The binder covered a mixed patch on its target, an SMI1/KNR4 family protein: aromatic side chains on β-strands, bordered by loops and helices rich in acidic residues. All binding effects described here were inferred by computation, as were the structures, and none was observed in an experiment.

Target sequence: METIFEVNYQNPIGDIDDDIDDELTPFQYALEELRRYAEPEFYIKLKGDYRVHFYIYADITACYEDIVKSVKRVKNNWAGKDDIWFCEQGSDFYFYYEIKDKGVELEYKKGPDVGIYNGKIPDMKLFISKLEYIQVWETLFKELSTLIEEKLNKKINLPF

Starting binder, a 64-residue miniprotein: GSEPATEEELESIFESALILLRQFVPDEEEAKRLIRRVFEKNPGATYDKLSRAIKRFLKAIRKR

Here is the predicted structure of the unmutated complex.
């Protein structure tokens, strides 16, 4: 399981929401600002070379708290089950996770509106190390933080 | 942009929200009513703002 992060657009033109929700955390707010300047691509590579696609400005912003909670739980050796629902139109799927002493049991599961691209990825379970789970998300947030600093001249602390 | 969501955009958000919400609220008329409340709480919202409000609502409903 590994992070795939690429920047394909440097100056995106499109439907940018200038009315940014000020209830967002500093990191989420910076992500909404960043969409004016860059269009990064994010995938998580699963087994069998399958790549789960994520919409940065939709999935990561909307699931920010659930993602951060999951990383903190693994770092703190919390034992239990929870999930993250990436509820995006045409890209609806779940990461179920169970944190155990020896690692994390992760399940990718499609929703009914998963769409064509992620819909071709079979539902699967992985057992990965705690470090591997943490590094997947830390790599993403570090790349986003670097891009935010580059494009917005803002230093934003990682949430974990 | 900063402009209110168009009628086409509103319909798109509504239909997607319905598909997603029906996973947890099997009664279609109840699901529609709940989505309409989110729209009513966000009058004149942009596509992106309304979409985020809908996602926040969907996550809240799923947890209960």
């Amino acid at each position: 399981m590994e992070t795939i992060f690429e920047v394909n657009y440097q100056n995106p033109i499109g439907d940018i929401d200038d009315d940014i929700d000020d209830e967002l955390t500093p990191f989420q707010y910076a992500l909404e600002e960043l969409r004016r300047y860059a269009e990064p691509e994010f995938y998580i590579k699963l087994k069998g070379d399958y790549r789960v696609h994520f919409y940065i400005y939709a999935d990561i912003t909307a699931c920010y708290e659930d993602i951060v909670k999951s990383v903190k739980r693994v770092k703190n050796n919390w034992a239990g089950k929870d999930d993250i629902w990436f509820c995006e139109q045409g890209s609806d799927f779940y990461f179920y996770y169970e944190i155990k002493d020896k690692g994390v049991e992760l399940e990718y599961k499609k929703g009914p509106d998963v769409g064509i691209y992620n819909g071709k990825i079979p539902d699967m379970k992985l057992f990965i190390s705690k470090l591997e789970y943490i590094q997947v998300w830390e790599t993403l947030f570090k790349e986003l933080s670097t891009l935010i600093e580059e494009k917005l001249n803002k230093k934003i602390n990682l949430p974990f | 942009g900063s402009e209110p969501a168009t009628e086409e955009e509103l319909e798109s958000i509504f239909e997607s929200a319905l598909i997603l919400l029906r996973q947890f609220v099997p009664d279609e008329e109840e699901a529609k009513r709940l989505i309409r409340r989110v729209f009513e709480k966000n009058p004149g919202a942009t596509y992106d703002k309304l979409s985020r409000a809908i996602k926040r609502f969907l996550k809240a409903i799923r947890k209960r």

Helices 1 and 3 of the binder faced the target's strand residues Asp82, Asp83, Trp85 and Tyr94 and the nearby loop from Cys87 to Asp92. Each variant was built on the incumbent, the best design so far, and compared with it. Mutations always refer to the binder.

## Variant 1: Y47A, D48K, R52P, K59V

These four mutations underperformed the starting design in silico. The variant could not be placed reliably on the target, so only the old contacts offered clues.

The binder's Arg52 had formed salt bridges with target Asp17 and Glu32, and its Lys59 had paired with Asp66, hydrogen-bonded to the Trp85 backbone and rested against Cys87. Binder Asp48 had paired with target Arg35 but lay close to the like-charged Asp17, while binder Tyr47 only grazed Gln89. Proline and valine cannot form salt bridges, and proline also disrupts helices. Either effect could have contributed.

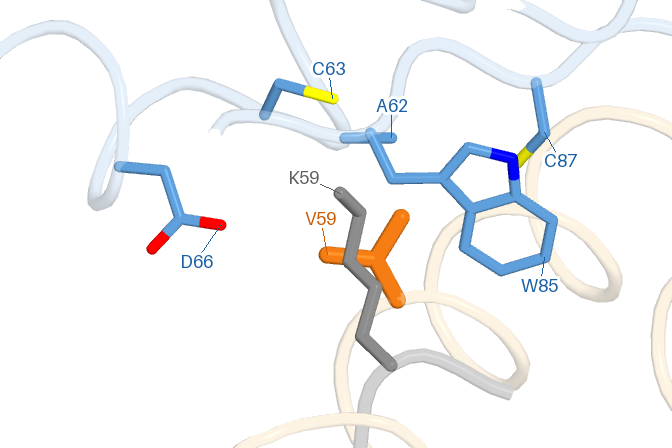
K59V is shown beside target Ala62, Asp66, Trp85 and Cys87, with the old side chain gray, the new one orange and target residues blue. Each close-up shows one of several predicted models, with close polar atoms joined by dashes; the text goes by what most predictions agree on, which may be fewer bonds.

## Variant 2: I19S, F24H

Together, I19S and F24H ranked lower, and the binding mode became uncertain. In helix 1 of the binder, Phe24 had packed against target Trp85, and Ile19 had brushed Pro112 and Asp113. Both replacements were more polar, but these modest contacts did not reveal why the pair fared as it did.

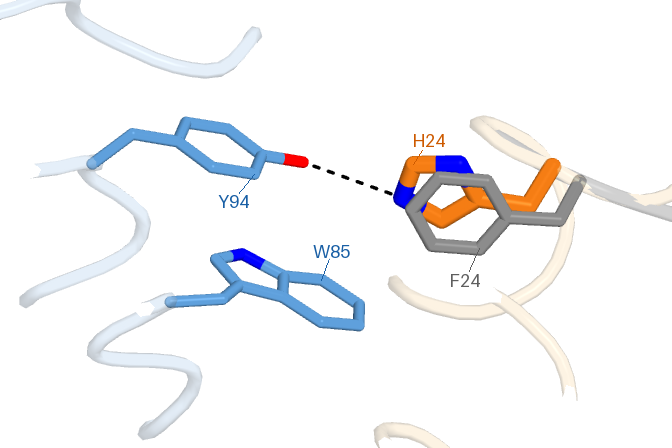
F24H is shown with target Trp85 and Tyr94.

## Variant 3: K55L

On its own, K55L was expected to hurt binding, and it left no dependable model of the complex. The binder's Lys55, in helix 3, had lain against target Cys87 and formed a salt bridge with Glu88. Lysine can do both because its hydrocarbon stem ends in a positive charge. Leucine offers only the hydrocarbon, so the missing charge was a likely cause.

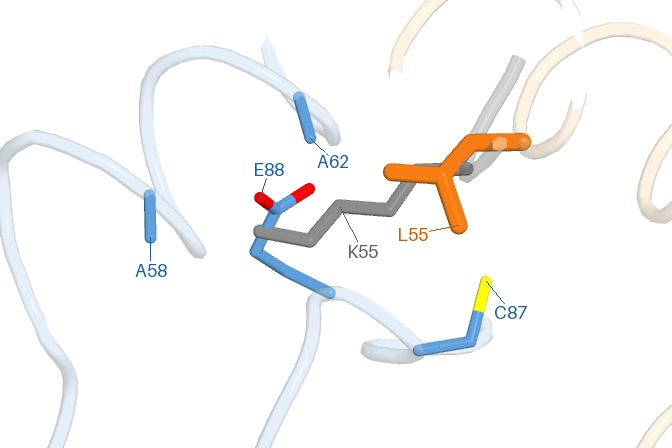
K55L is shown near target Ala62, Cys87 and Glu88.

## Variant 4: L58M

L58M produced a predicted gain and became the incumbent. Both the old and new side chains, in helix 3, packed on target Trp85. Methionine is unbranched and flexible, and may have settled more easily against the indole ring.

Other contacts shifted too. Binder Leu20 reached target Glu88, binder Lys63 added a salt bridge to Asp83, and binder Lys59 moved its hydrogen bond from the backbone of Trp85 to that of Ala62. Binder Ser12 lost its bond to Gln89. The benefit may therefore have come from a small resettling of the whole interface.

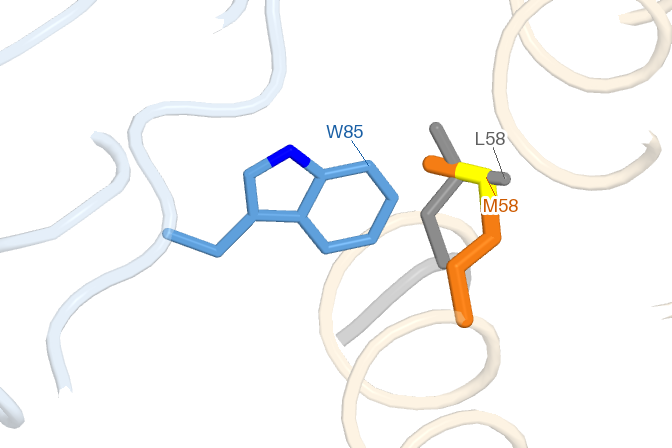
L58M is shown against target Trp85.

## Variant 5: Q23F, R52G, K59N, R62N

This combination ranked far lower, with no credible docked arrangement. The binder's Gln23 had hydrogen-bonded to target Asp92 and Tyr94, which phenylalanine cannot do. Binder Arg52, Lys59 and Arg62 had formed salt bridges with target Asp21, Asp66 and Asp83, respectively. Removing so much positive charge opposite an acidic surface was plausibly costly, and glycine may have loosened helix 3, but no single mutation could be blamed.

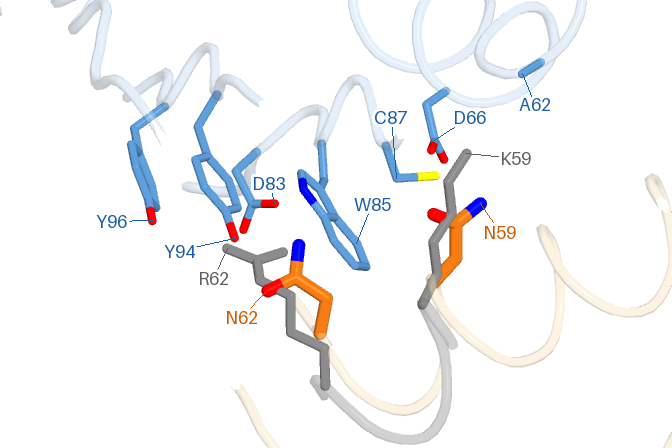
K59N and R62N are overlaid on the earlier design's pose, near target Asp66, Asp83, Trp85 and Tyr94.

## Variant 6: G1N, I54M, M58L, R62H

The ranking was essentially unchanged by these mutations, and the incumbent stayed. Binder His62 replaced arginine's salt bridge to target Asp83 with a hydrogen bond and still packed on Trp85 and Tyr94, suggesting that a full charge was dispensable there. Binder Leu58 kept the Trp85 contact, Asn1 skimmed the target from Asp15 to Asp18, and position 54 had no lasting contact either way. Since the earlier L58M gain was undone without a net cost, another mutation may have compensated.

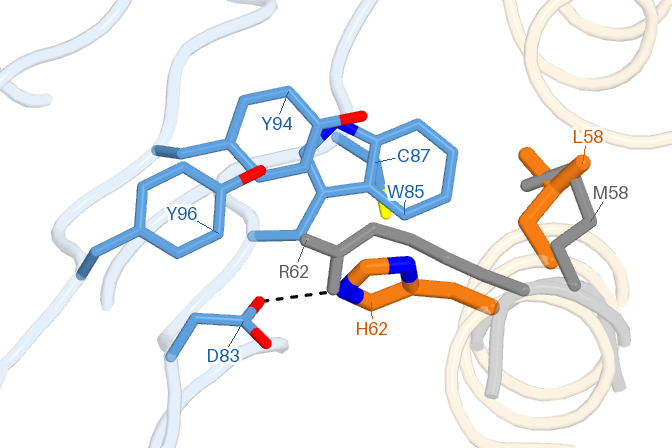
R62H and M58L are shown with target Asp83, Trp85, Cys87 and Tyr94.

## Variant 7: G1T, S2F, Q23L, R62F

A large predicted loss followed these mutations, and the binder's placement was unresolved. Its first two residues had only grazed the target around Asp18. Its Gln23 and Arg62, however, had combined packing with polar bonds, the former to target Asp92 and Tyr94 and the latter to Asp83. Leucine and phenylalanine could pack but would leave those groups without partners, a plausible source of the loss.

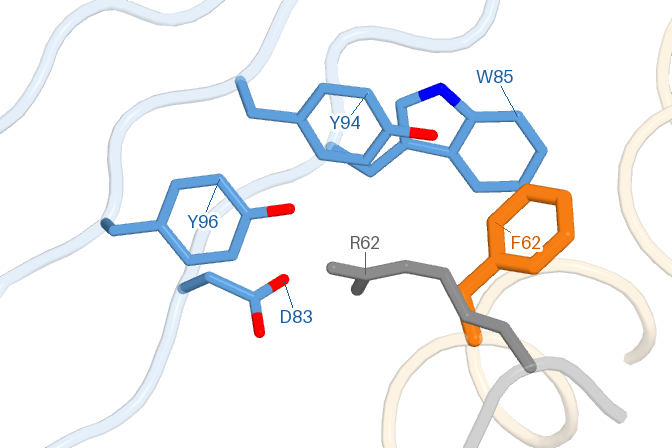
R62F is overlaid on the earlier design's pose, among target Asp83, Trp85, Tyr94 and Tyr96.

## Variant 8: G1N, E3R

With G1N and E3R, the design performed about as well as the incumbent in silico and did not replace it. Both lay in the binder's N-terminal loop. Asn1 only brushed target Asp17 to Asp19, and position 3 had no steady contact as glutamate or arginine. Positive charge that found no partner apparently added little, even near an acidic surface.

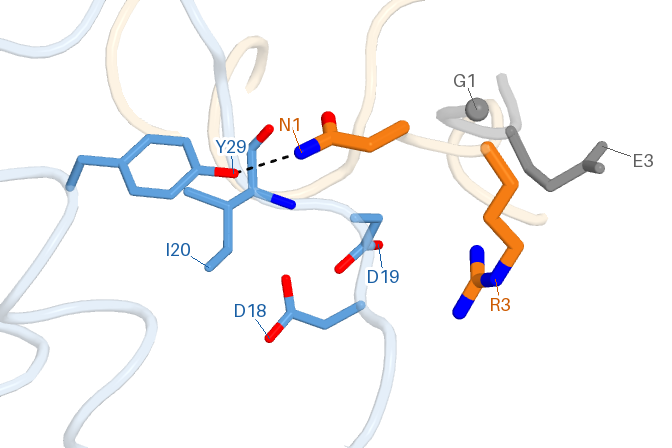
G1N and E3R are shown with target Asp18, Asp19, Ile20 and Tyr29.

## Variant 9: F24H, R62N

F24H with R62N outperformed the incumbent in silico by a wide margin, and both were carried forward alongside L58M. Binder His24 kept phenylalanine's packing on target Trp85 and added packing and a hydrogen bond with Tyr94. Binder Asn62 gave up arginine's Tyr94 contact, stayed against Trp85, and hydrogen-bonded to Asp83 in place of the salt bridge. Binder Lys63 gained a bond to the Asp83 backbone.

The shorter residue at 62 may have left room for histidine to engage Tyr94, although neither mutation was tested alone. Each had appeared in a lower-ranking variant, so those combinations had been poor guides to their individual members.

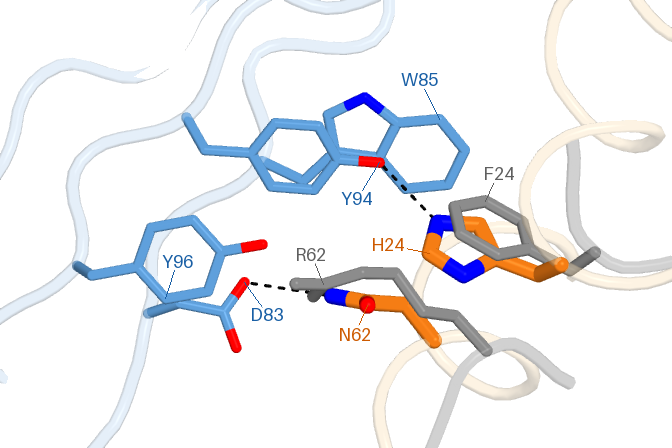
R62N and F24H are shown with target Asp83, Trp85, Tyr94 and Tyr96.

## Variant 10: G1N, T46S, M58L, N62H

This set ranked lower than the new incumbent. Binder His62 kept the hydrogen bond to target Asp83 and the packing on Trp85, and also reached Tyr94. Binder Asn1 formed backbone hydrogen bonds with target Ile16 and Asp17, while loop position 46 remained marginal. Binder Leu58 touched Trp85 and Cys87 as methionine had, but Lys55 lost its packing on Cys87.

The contacts did not readily explain the result, since the added ones brought no net benefit. Giving up methionine was one candidate, in line with variant 4.

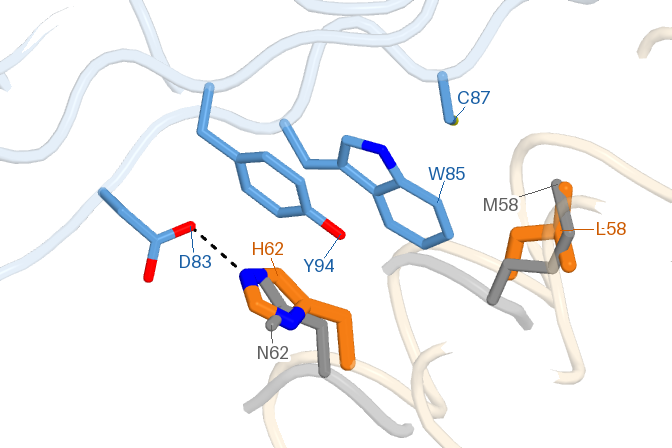
N62H and M58L are shown with target Asp83, Trp85, Cys87 and Tyr94.

## Variant 11: L20Y, K63E

The pairing of L20Y and K63E was expected to hurt binding severely, and no trustworthy complex emerged. Binder Leu20 had nestled among target Trp85, Glu88 and Asp92, where tyrosine may have been too bulky. Binder Lys63 had formed salt bridges with target Asp82 and Asp83, so glutamate would turn attraction into repulsion. Either could account for the loss.

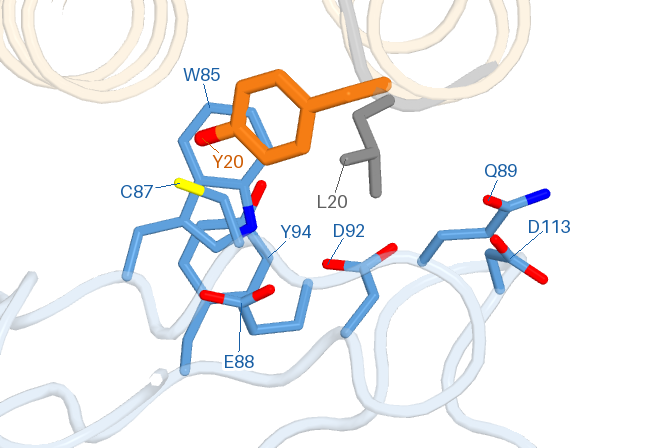
L20Y is overlaid on the earlier design's pose, near target Trp85, Glu88, Asp92 and Tyr94.

## Variant 12: S16D, D48G, K55H, K59Y

These mutations underperformed badly in silico, leaving the binder without a well-defined position. Binder Lys55 and Lys59 had both lain against target Cys87, the first pairing with Glu88 and the second bonding to the Ala62 backbone. Rigid, largely neutral rings were probably poor substitutes. S16D put a negative charge against target Gln89, next to the acidic Glu88. D48G removed a like-charge clash with target Asp17, but introduced glycine into a helix.

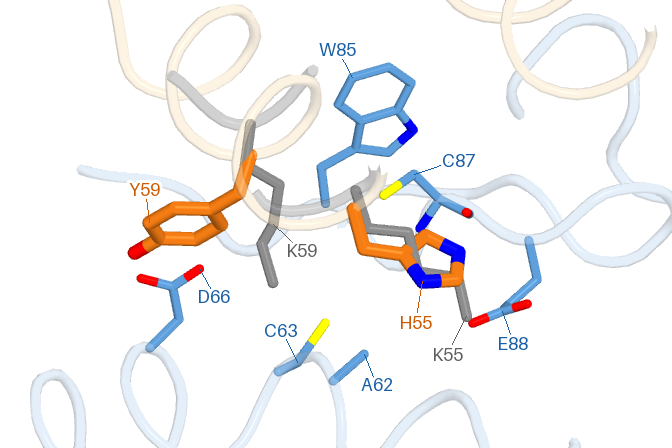
K59Y and K55H are overlaid on the earlier design's pose, near target Ala62, Asp66, Cys87 and Glu88.

## Variant 13: R52Y, R56N, M58F, K59R

Changing these four positions in helix 3 gave a large predicted loss and an indeterminate binding mode. R52Y removed a salt bridge to target Asp21, whereas binder Arg56 had only grazed Glu23. M58F put a stiff ring where methionine had fitted against target Trp85 and Cys87. K59R preserved charge but enlarged the group that had bonded to the target's Ala62 backbone. Lost charge and crowding were both possible causes.

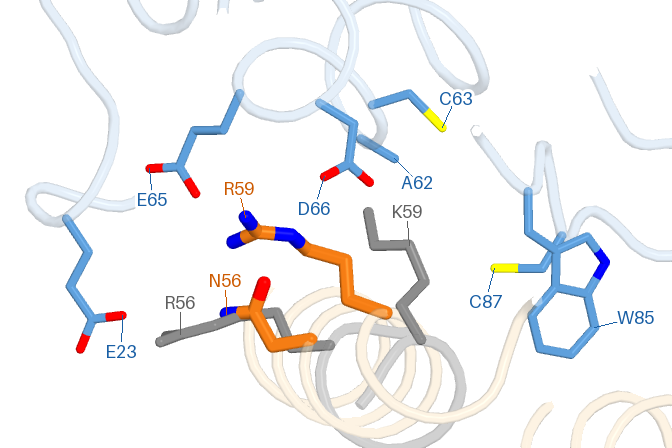
K59R and R56N are overlaid on the earlier design's pose, near target Glu23, Ala62, Asp66 and Cys87.

## Variant 14: Q23M, K63Y

The design carrying Q23M and K63Y ranked much lower and could not be docked with confidence. Methionine resembles glutamine in size but lacks the amide through which binder Gln23 had bonded to target Asp92 and Tyr94. Tyrosine could not reproduce binder Lys63's salt bridges to Asp82 and Asp83. Both positions had also been altered in earlier heavy losses, which suggested, without isolating either, that their polar groups mattered.

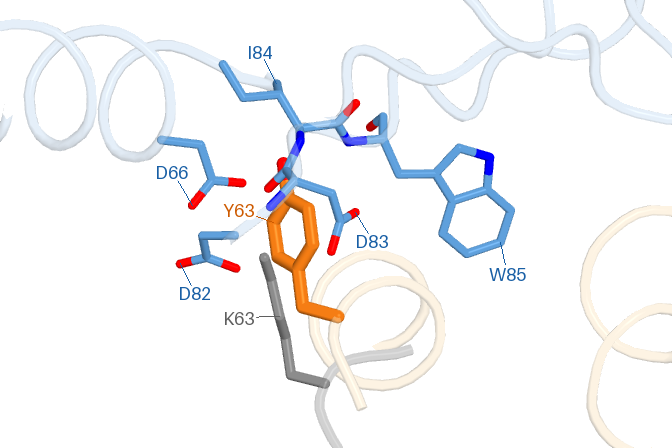
K63Y is overlaid on the earlier design's pose, beside target Asp82, Asp83 and Trp85.

## Variant 15: T46W, K55L

T46W with K55L fell far below the incumbent in silico, and its position on the target was uncertain. Binder Thr46 had made only glancing contact with target Asp19, so the effect of a large tryptophan there was hard to judge. K55L again removed the salt bridge to target Glu88, consistent with its predicted cost in variant 3.

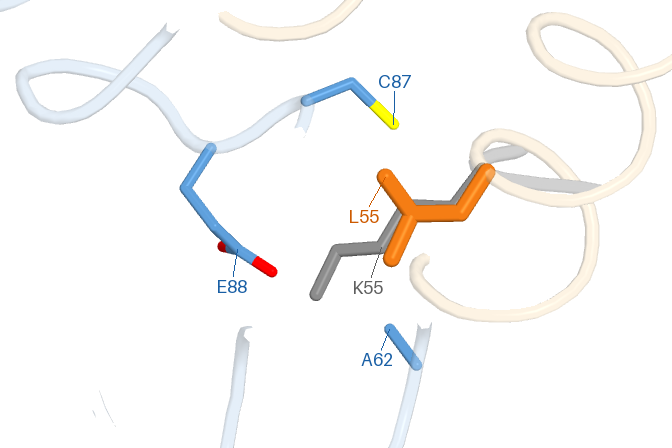
K55L is overlaid on the earlier design's pose, with target Ala62, Cys87 and Glu88.

## Variant 16: G1N, S16A, I19S, S51D

This combination was expected to help binding, and all four mutations were kept. Binder Ser19 hydrogen-bonded to target Asp113, where isoleucine had only packed, and a hydroxyl plausibly suited that carboxylate better. Binder Ala16 kept serine's contact with target Gln89 and may have steadied helix 1. Asn1 remained peripheral, and binder position 51 had no steady contact before or after. Elsewhere, binder Leu20 reached Gln89, and binder Asp48 was no longer close to the like-charged Asp17.

The credit could not be divided. I19S and F24H, which had ranked lower together in variant 2, now coexisted in the incumbent, suggesting that their effects depended on the rest of the sequence.

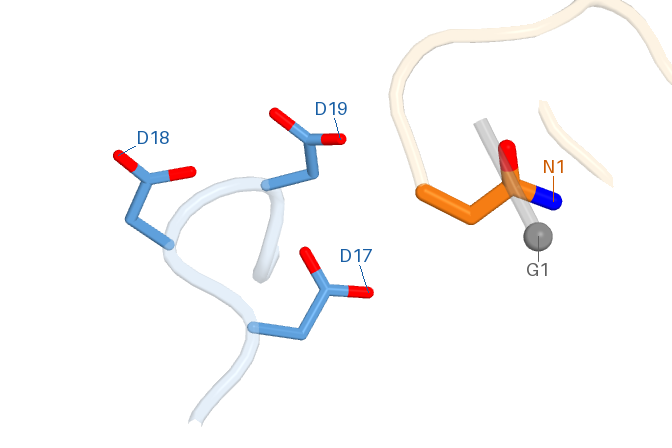
G1N is shown with target Asp17, Asp18 and Asp19.

## What the target wanted

Variant 16 was the best design overall. It carried G1N, S16A, I19S, F24H, S51D, L58M and R62N, ranked far higher than the start, and had a confidently predicted interface.

Final binder: NSEPATEEELESIFEAALSLLRQHVPDEEEAKRLIRRVFEKNPGATYDKLDRAIKRFMKAINKR

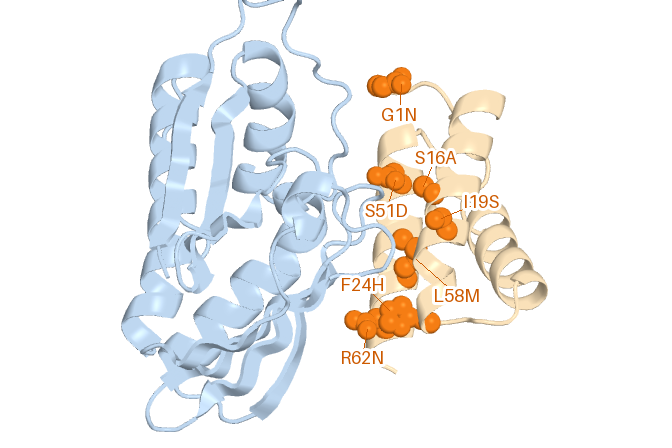
The final complex is shown with the target pale blue, the binder pale orange, and side chains that differ from the start as orange spheres.

The predictions favored close packing around target Trp85, with aliphatic side chains at binder positions 20 and 58, leucine and methionine in the best design. Beside them, they favored residues that could both pack and hydrogen-bond: binder Gln23 toward target Asp92 and Tyr94, His24 toward Tyr94, and Asn62 toward Asp83. Small residues at binder positions 16 and 19 were compatible with target Gln89 and Asp113.

Along helix 3, the predictions favored long, basic side chains with specific partners: binder Arg52 with target Asp21, Lys55 with Glu88, Lys59 with the Ala62 backbone, and Lys63 with Asp82 and Asp83. Only position 55 was tested alone, so the others rested on combined mutations.

The changes to avoid, by these predictions, were removing or reversing those charges, making position 23 hydrophobic, and placing bulky rings at 20 or 58, again mostly judged from combinations. Changes at the binder's N-terminus showed no clear benefit of their own.